A leucine at the very end of the target chain lay amid the site studied here, between a helical face bearing a tyrosine and a set of strands carrying both hydrophobic and basic side chains. The target was the UPF0250 protein KDF62_15065 from Pseudomonadota, and the binder was a nanobody (VHH) of 121 residues.

Target sequence: MHEESIIEYPCDFPIKIMGKAEQDFARVALGIVKHHAPDFDEATMEIRASKGGNYLSITCTIRATSRRQLDQLYCALTEHPMVSVVL

Starting nanobody sequence: QVQLVESGGGVVQPGRSLRLSCAASGFTLPIEEMGWYRQAPGKQRELVARIFIRAGLTNYADSVKGRFTISRDNSKNTMYLQMNSLKPEDTAVYYCAAITRTSPDDIYYYWGQGTQVTVSS

The predicted pose of the binder on its target:
């Protein structure tokens, strides 16, 4: 038995992307997100430093249109060497 | 007290199957991600498979795609790894891992003790 995701598309889906606190990280993450969600409004991107200061935490709320779109976006994010965690 | 307890490891012949289990207990914060990692002697620990809990998506190492299946039973807070068509190169200690958030922008990793899987002819 396994858990099934019950996501109704389309929906607003917040994705948290974390990586080392380096100058280019936010720009790289944004580029990947916009490639897979071209309607994403970058003015709504939230950037915060972790409590310890070692990571940046970026939240992008996208309009998710399908499971395939989310899968492709998560794969692209997790494959990038600057991205440590995607939630 | 947070615990991750693996089970299901053992010695099997090539081509056989094993199913690993990871029972999670004591978590007071939502688990955001769960996964299986493995470490063979003399090698670095590597990701095998993971589940992104909110997205309901899975992610696999290339070396196990099509052979291994990760799943989760939310009612028992237990994660599984079904390992089919086992090969000698799958021999390793397998670790369960879980990620929670300690605050909106901070995460914490929890690791199990590991379970040995040995595939030998």
């Amino acid at each position: 038995m396994h858990e099934e995701s019950i996501i109704e598309y389309p929906c607003d889906f917040p994705i948290k992307i974390m990586g080392k606190a380096e100058q280019d990280f936010a720009r790289v993450a944004l580029g990947i997100v916009k490639h897979h969600a071209p309607d994403f409004d970058e003015a709504t991107m939230e950037i915060r430093a972790s409590k310890g200061g070692n990571y940046l935490s970026i939240t992008c709320t996208i309009r998710a249109t399908s499971r395939r779109q989310l899968d492709q976006l998560y794969c692209a994010l997790t494959e990038h060497p600057m991205v440590s965690v995607v939630l | 007290q947070v615990q991750l307890v693996e089970s299901g490891g053992g010695v099997v012949q090539p081509g056989r199957s094993l199913r690993l289990s990871c029972a999670a207990s004591g978590f007071t914060l939502p688990i955001e991600e769960m996964g299986w990692y493995r470490q063979a002697p003399g090698k670095q620990r590597e990701l095998v498979a993971r589940i992104f809990i909110r997205a309901g998506l899975t992610n696999y190492a290339d070396s196990v795609k099509g052979r291994f299946t990760i799943s989760r039973d939310n009612s028992k807070n237990t994660m599984y790894l079904q390992m089919n068509s086992l090969k000698p190169e799958d021999t390793a200690v397998y670790y369960c891992a879980a990620i929670t958030r300690t605050s909106p922008d901070d995460i914490y990793y929890y690791w199990g003790q590991g379970t040995q899987v040995t595939v030998s002819s």

All structures and binding effects described here were predicted by computation, and none was measured. Residues were numbered sequentially along each chain, without an antibody numbering scheme.

In the starting model, the binder's CDR2 loop lay against the helical face around target Tyr74 and reached the backbone of the terminal Leu87, while CDR3 covered the strands near target Lys16, Met18, Arg48 and Val85. Each variant carried one substitution, chosen by a script and made in the best design so far, termed the parent.

## Variant 1: Ile107→Thr

Bearing the Ile107→Thr substitution in CDR3, the binder was predicted to bind the target far less strongly. Ile107 had rested on target Met18 and Val85, a hydrophobic patch on the strands. Threonine is shorter and polar, and probably suited this patch poorly, although the variant could not be placed reliably enough to assign new contacts. The starting design remained the parent.

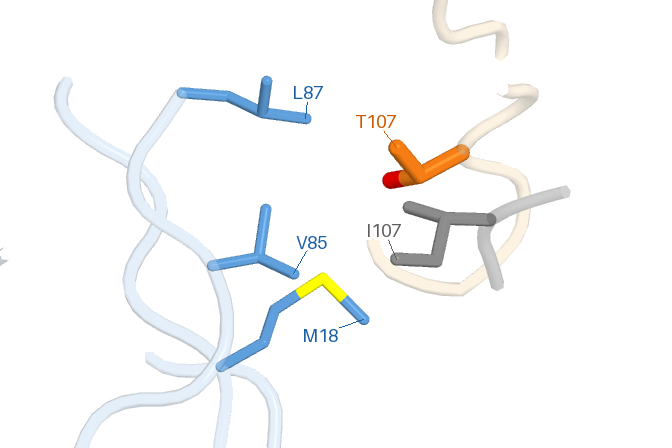
Binder Ile107→Thr, with the old side chain in gray, the new one in orange, and target Met18, Val85 and Leu87 in blue. Only one of the repeated predictions is pictured each time, with dashes for its possible hydrogen bonds; some don't hold up in repeat predictions, and the text doesn't count them.

## Variant 2: Ser103→Thr

The Ser103→Thr variant's engagement with the target was predicted to intensify. Neither serine nor threonine at this CDR3 position touched the target consistently, so the contacts did not explain the gain. The β-branched threonine may have restricted the loop's flexibility. This variant became the parent.

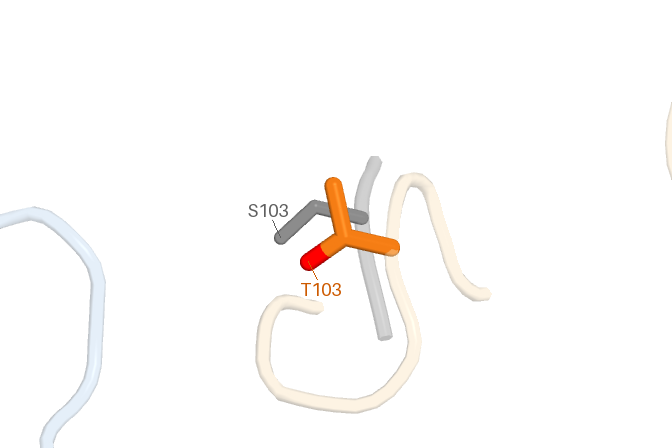
Binder Ser103→Thr, with no target residue near enough to be drawn.

## Variant 3: Ile107→Thr with Thr103

Weaker binding was computed for Ile107→Thr in the new parent. Where isoleucine had covered target Met18 and Val85, threonine only grazed Val85, and the binder shifted. Binder Ile99 gained contact with target Leu87, and binder Pro104 with target Ser50 and Tyr55, but binder Arg54 left target Phe13 and binder Arg101 left target Lys16. A loss in both backgrounds suggested that the patch needed a larger, nonpolar partner. The parent was kept.

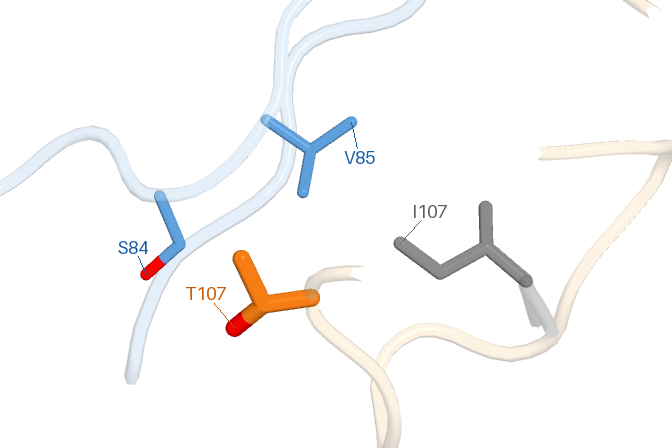
Binder Ile107→Thr near target Ser84 and Val85, with the old binder superimposed on the new pose.

## Variant 4: Glu33→Gln

The modelled complex between the target and the binder bearing Glu33→Gln was tighter than the parent's. In CDR1, Glu33 had only brushed target Val86 and Leu87, whereas glutamine formed a hydrogen bond to the Val86 backbone. Unlike a carboxylate, an amide can donate a hydrogen bond, which plausibly suited this terminal strand. Although binder Asp106 lost its packing against target Lys51, the substitution was carried forward.

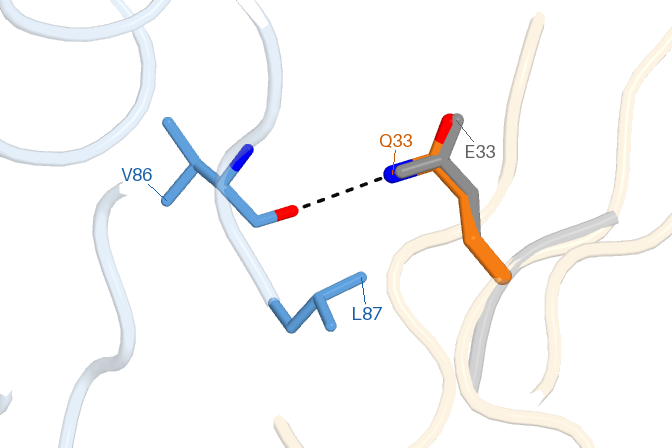
Binder Glu33→Gln beside target Val86 and Leu87.

## Variant 5: Ile99→Ala

With Ile99→Ala in CDR3, the binder was expected to bind much less strongly. Ile99 had made only marginal contact with target Val85 and Leu87, and alanine made none that persisted. Binder Ile107 gained contact with Leu87, but binder Arg50 and Arg54 lost their packing on target Thr78 and Phe13, respectively, and binder Asp105 lost its salt bridge to target Lys16. Such scattered losses suggested that the isoleucine's bulk supported the binding surface as a whole. Ile99 was retained.

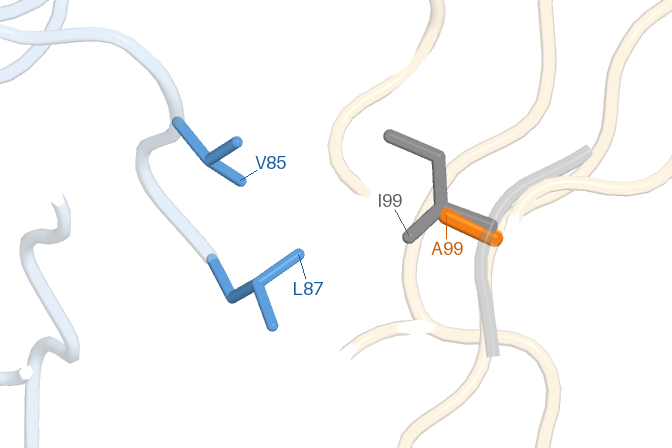
Binder Ile99→Ala with target Val85 and Leu87.

## Variant 6: Phe52→His

Predicted engagement with the target faded sharply in the Phe52→His variant. Phe52, in CDR2, had lain against target Tyr74, Thr78 and Val86, spanning the helix and the terminal strand. With histidine, no dependable binding arrangement emerged. Its ring is aromatic but smaller and more polar, and was presumably a poor match for this largely nonpolar surface. The parent was unchanged.

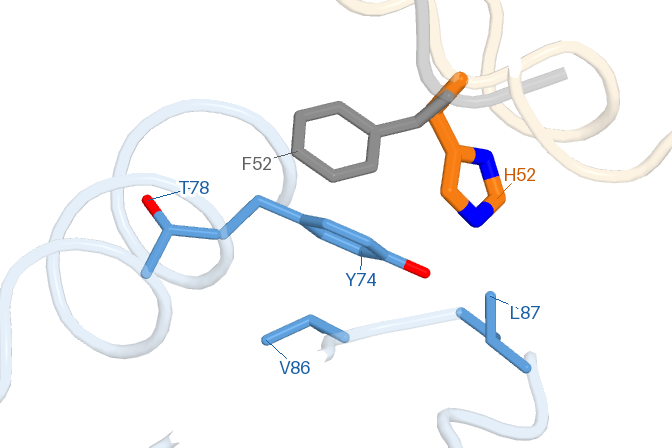
Binder Phe52→His among target Tyr74, Thr78, Val86 and Leu87.

## Variant 7: Arg101→Asn

Essentially unaltered binding was computed for Arg101→Asn. This CDR3 arginine had packed against target Lys16 and Leu87, bringing its positive charge close to that of the lysine. Asparagine removed the like-charge pairing but touched only Leu87. Binder Pro104 also lost its backbone hydrogen bond to Lys16, and binder Asp105 its packing on target Arg48, while binder Thr58 gained packing on target His2 and binder Asn74 a hydrogen bond to the backbone of target Glu3. Gains and losses may have cancelled, and the substitution was not adopted.

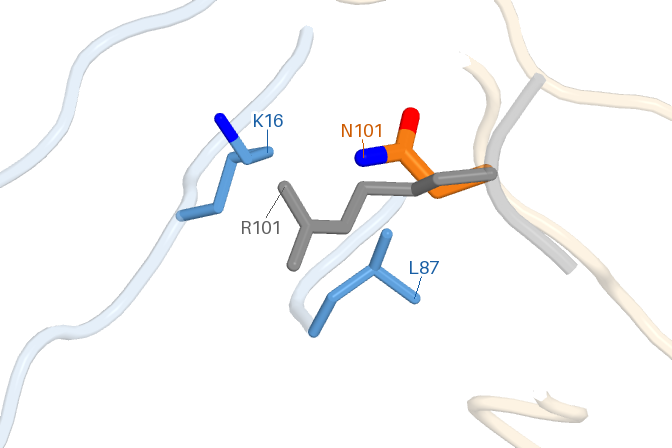
Binder Arg101→Asn next to target Lys16 and Leu87.

## Variant 8: Gln33→Phe

The complex formed with the binder bearing Gln33→Phe was predicted to be far looser than the parent's. The hydrogen bond to the backbone of target Val86 disappeared, and the ring scarcely reached target Leu87. The neighbouring binder residue, Glu32, also lost its contact with Leu87. Hydrophobic bulk apparently could not replace a polar group directed at the backbone, and Gln33 stayed.

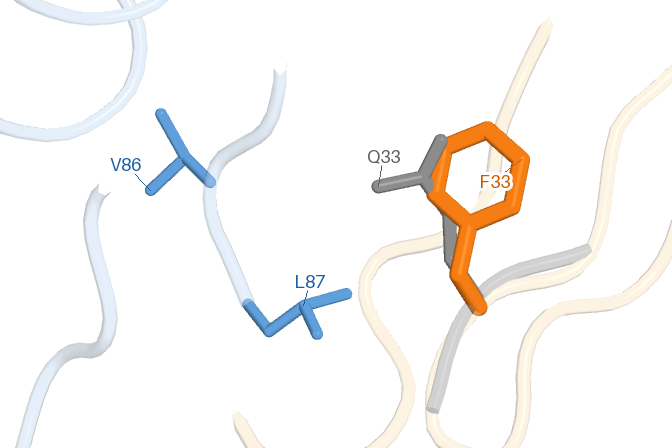
Binder Gln33→Phe alongside target Val86 and Leu87.

## Variant 9: Arg54→Leu

Carrying Arg54→Leu in CDR2, the binder bound far less strongly in the prediction. Arginine had leaned on target Phe13 and formed hydrogen bonds to the backbone of target Pro14 and Leu87, linking two strands. Leucine, which lacks both the reach and the side-chain donors, merely skimmed target Ile7 and Phe13. The salt bridge from binder Asp105 to target Arg48 was also lost. The missing backbone bonds were probably the main cost, and the parent was retained.

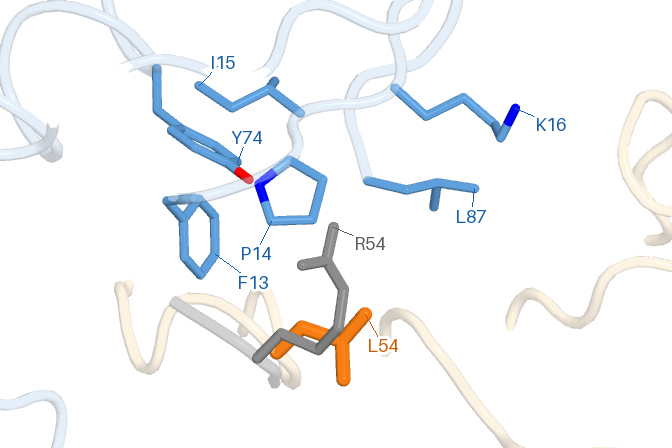
Binder Arg54→Leu with target Phe13, Pro14, Ile15, Lys16, Tyr74 and Leu87.

## Variant 10: Arg101→Leu

The Arg101→Leu variant's modelled engagement with the target strengthened. Leucine preserved the packing against target Lys16 and Leu87 without placing a positive charge beside the lysine. Asparagine had also removed that charge, but had given up the Lys16 contact and brought no benefit. The gain therefore seemed to require both neutrality and a nonpolar surface to meet the lysine's aliphatic stem. This variant became the parent.

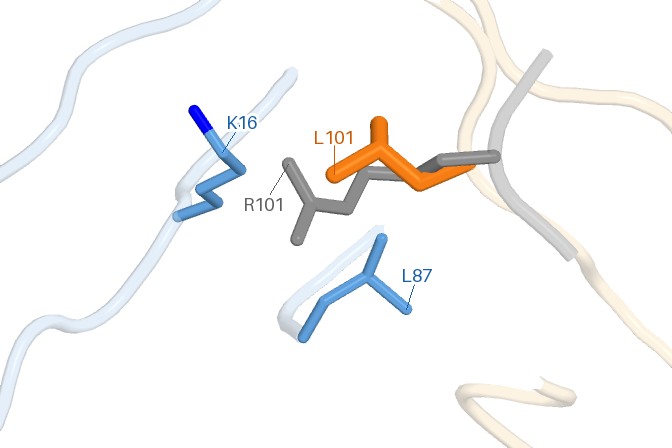
Binder Arg101→Leu beside target Lys16 and Leu87.

## Variant 11: Asp105→Glu

For Asp105→Glu in CDR3, computed binding was about the same as the parent's. Aspartate had formed a salt bridge with target Lys16 and contacted target Arg48 and Ser57. The longer glutamate paired with Arg48 instead and lay along target Arg48, Ala49 and Ser50, while binder Pro104 gained packing on Arg48 and a backbone hydrogen bond to Ser57. One basic partner appeared to serve about as well as the other. Asp105 was kept.

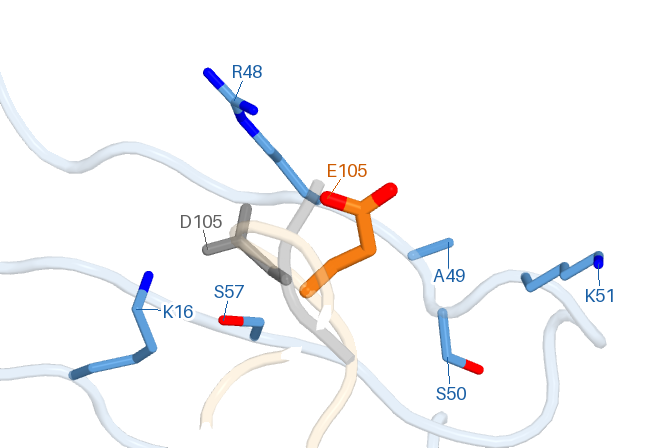
Binder Asp105→Glu among target Lys16, Arg48, Ala49, Ser50, Lys51 and Ser57.

## Variant 12: Phe52→Ile

The target and the binder bearing Phe52→Ile were expected to form a much looser complex. Isoleucine still touched target Tyr74 but exchanged target Thr78 for Leu87. Binder Ala55 gained a backbone hydrogen bond to target Arg67, yet binder Gln33 lost its bond to target Val86, and binder Arg50 and Leu57 parted from target Thr78 and Leu70, respectively. Hydrophobicity alone thus seemed insufficient without the flat ring, and the substitution was discarded.

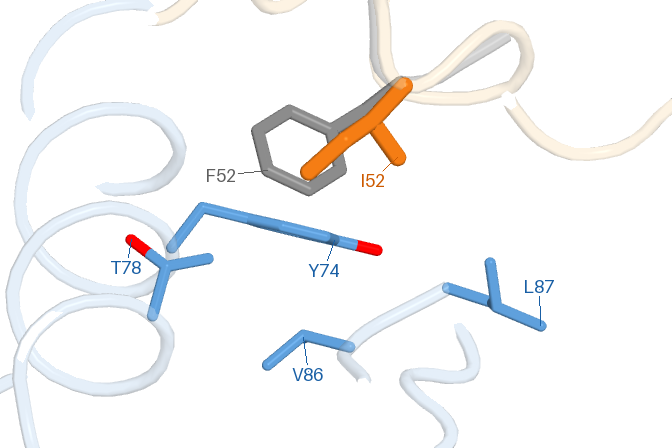
Binder Phe52→Ile with target Tyr74, Thr78, Val86 and Leu87.

## Variant 13: Phe52→Val

Bearing Phe52→Val, the binder was predicted to hold the target far less strongly. Valine likewise contacted target Tyr74 and Leu87 in place of Tyr74 and Thr78. Binder Ile99 gained packing on target Val85, but the bond from binder Gln33 to target Val86 again disappeared, and binder Ala55 left Tyr74. Together with histidine and isoleucine, this result implied a need for both the shape and the nonpolar character of phenylalanine, which remained in the parent.

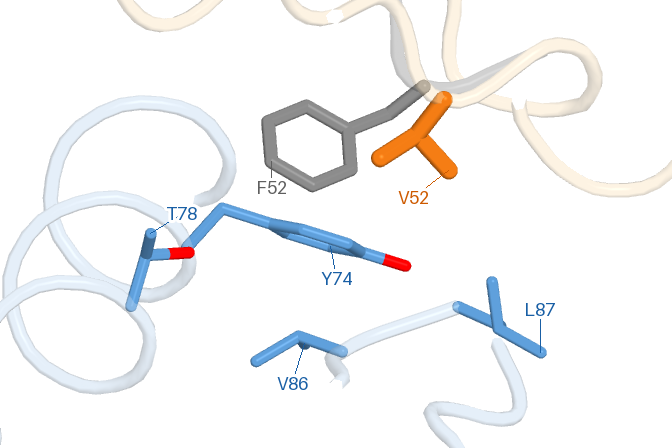
Binder Phe52→Val near target Tyr74, Thr78, Val86 and Leu87.

## Variant 14: Arg50→Ser

The Arg50→Ser variant's engagement with the target was computed to weaken. This CDR2 arginine had rested against target Thr78, whereas serine made no lasting contact, and binder Phe52 lost Thr78 as well. Since the arginine had formed no salt bridge with the target, its length probably mattered more than its charge. The substitution was not carried forward.

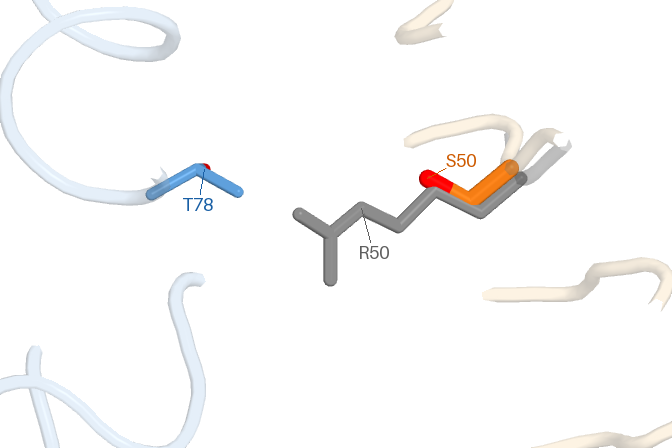
Binder Arg50→Ser beside target Thr78.

## Variant 15: Asp106→Thr

The calculation for Asp106→Thr gave essentially unchanged binding. Aspartate at this CDR3 position had packed against target Lys51, which threonine touched only lightly. The lysine sat in a loop, and the contact had already lapsed once, in the Glu33→Gln variant, so it likely contributed little. The parent was kept.

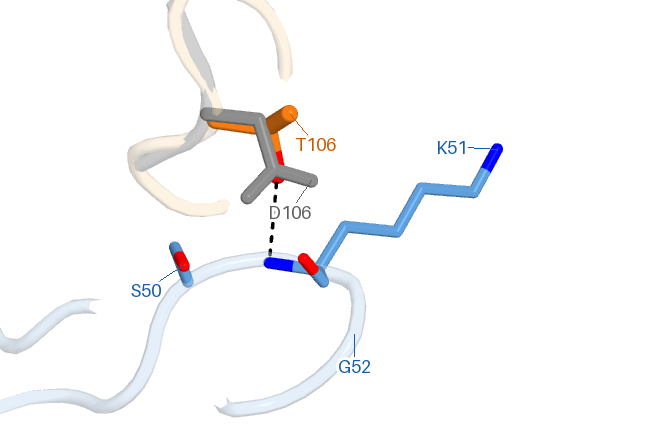
Binder Asp106→Thr with target Ser50, Lys51 and Gly52.

## Variant 16: Gln33→Tyr

With the binder bearing Gln33→Tyr, the predicted complex was looser than with the parent. Tyrosine lost the hydrogen bond to the backbone of target Val86 and made only glancing contact with target Leu87. Its hydroxyl can donate a hydrogen bond, but at the end of a rigid ring it presumably could not take the amide's place. Gln33 was retained.

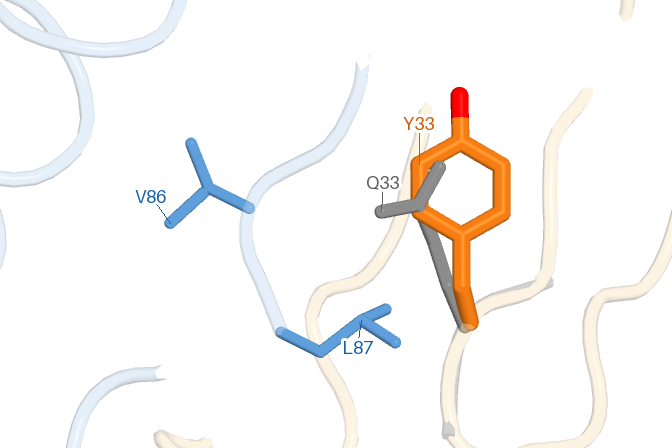
Binder Gln33→Tyr next to target Val86 and Leu87.

## The resulting design and the target's preferences

The best design combined Glu33→Gln, Arg101→Leu and Ser103→Thr. It was predicted to bind far better than the starting nanobody, and its interface was modelled with confidence.

Final nanobody sequence: QVQLVESGGGVVQPGRSLRLSCAASGFTLPIEQMGWYRQAPGKQRELVARIFIRAGLTNYADSVKGRFTISRDNSKNTMYLQMNSLKPEDTAVYYCAAITLTTPDDIYYYWGQGTQVTVSS

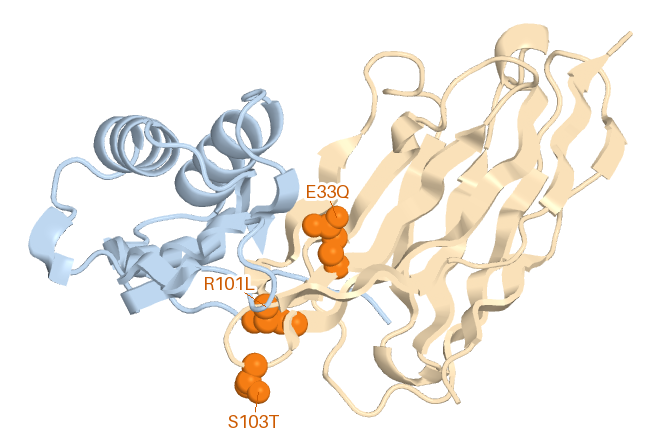
The whole final complex, with the target in pale blue, the binder in pale orange, and the substituted side chains Gln33, Leu101 and Thr103 as orange spheres.

On the helical face, the predictions favored a nonpolar aromatic ring at binder position 52, against target Tyr74 and Thr78, with the long Arg50 beside it. Binder Ala55, Gly56 and Leu57 completed that contact but were never varied. Along the strands, they favored side chains able to hydrogen-bond to the target backbone, namely binder Gln33 at Val86 and binder Arg54 at Pro14 and Leu87. They also favored sizeable aliphatic residues in CDR3: Leu101 against target Lys16 and Leu87, Ile107 over target Met18 and Val85, and Ile99 in an apparently supporting role. Threonine was preferred to serine at binder position 103 despite having no steady contact, while position 105 accepted either acidic residue and position 106 tolerated threonine.

The binder features to avoid, according to the predictions, were a positive charge at position 101, a carboxylate or aromatic ring at 33, a branched aliphatic or polar replacement at 52, the loss of hydrogen-bond donors at 54, and smaller side chains at 50, 99 and 107.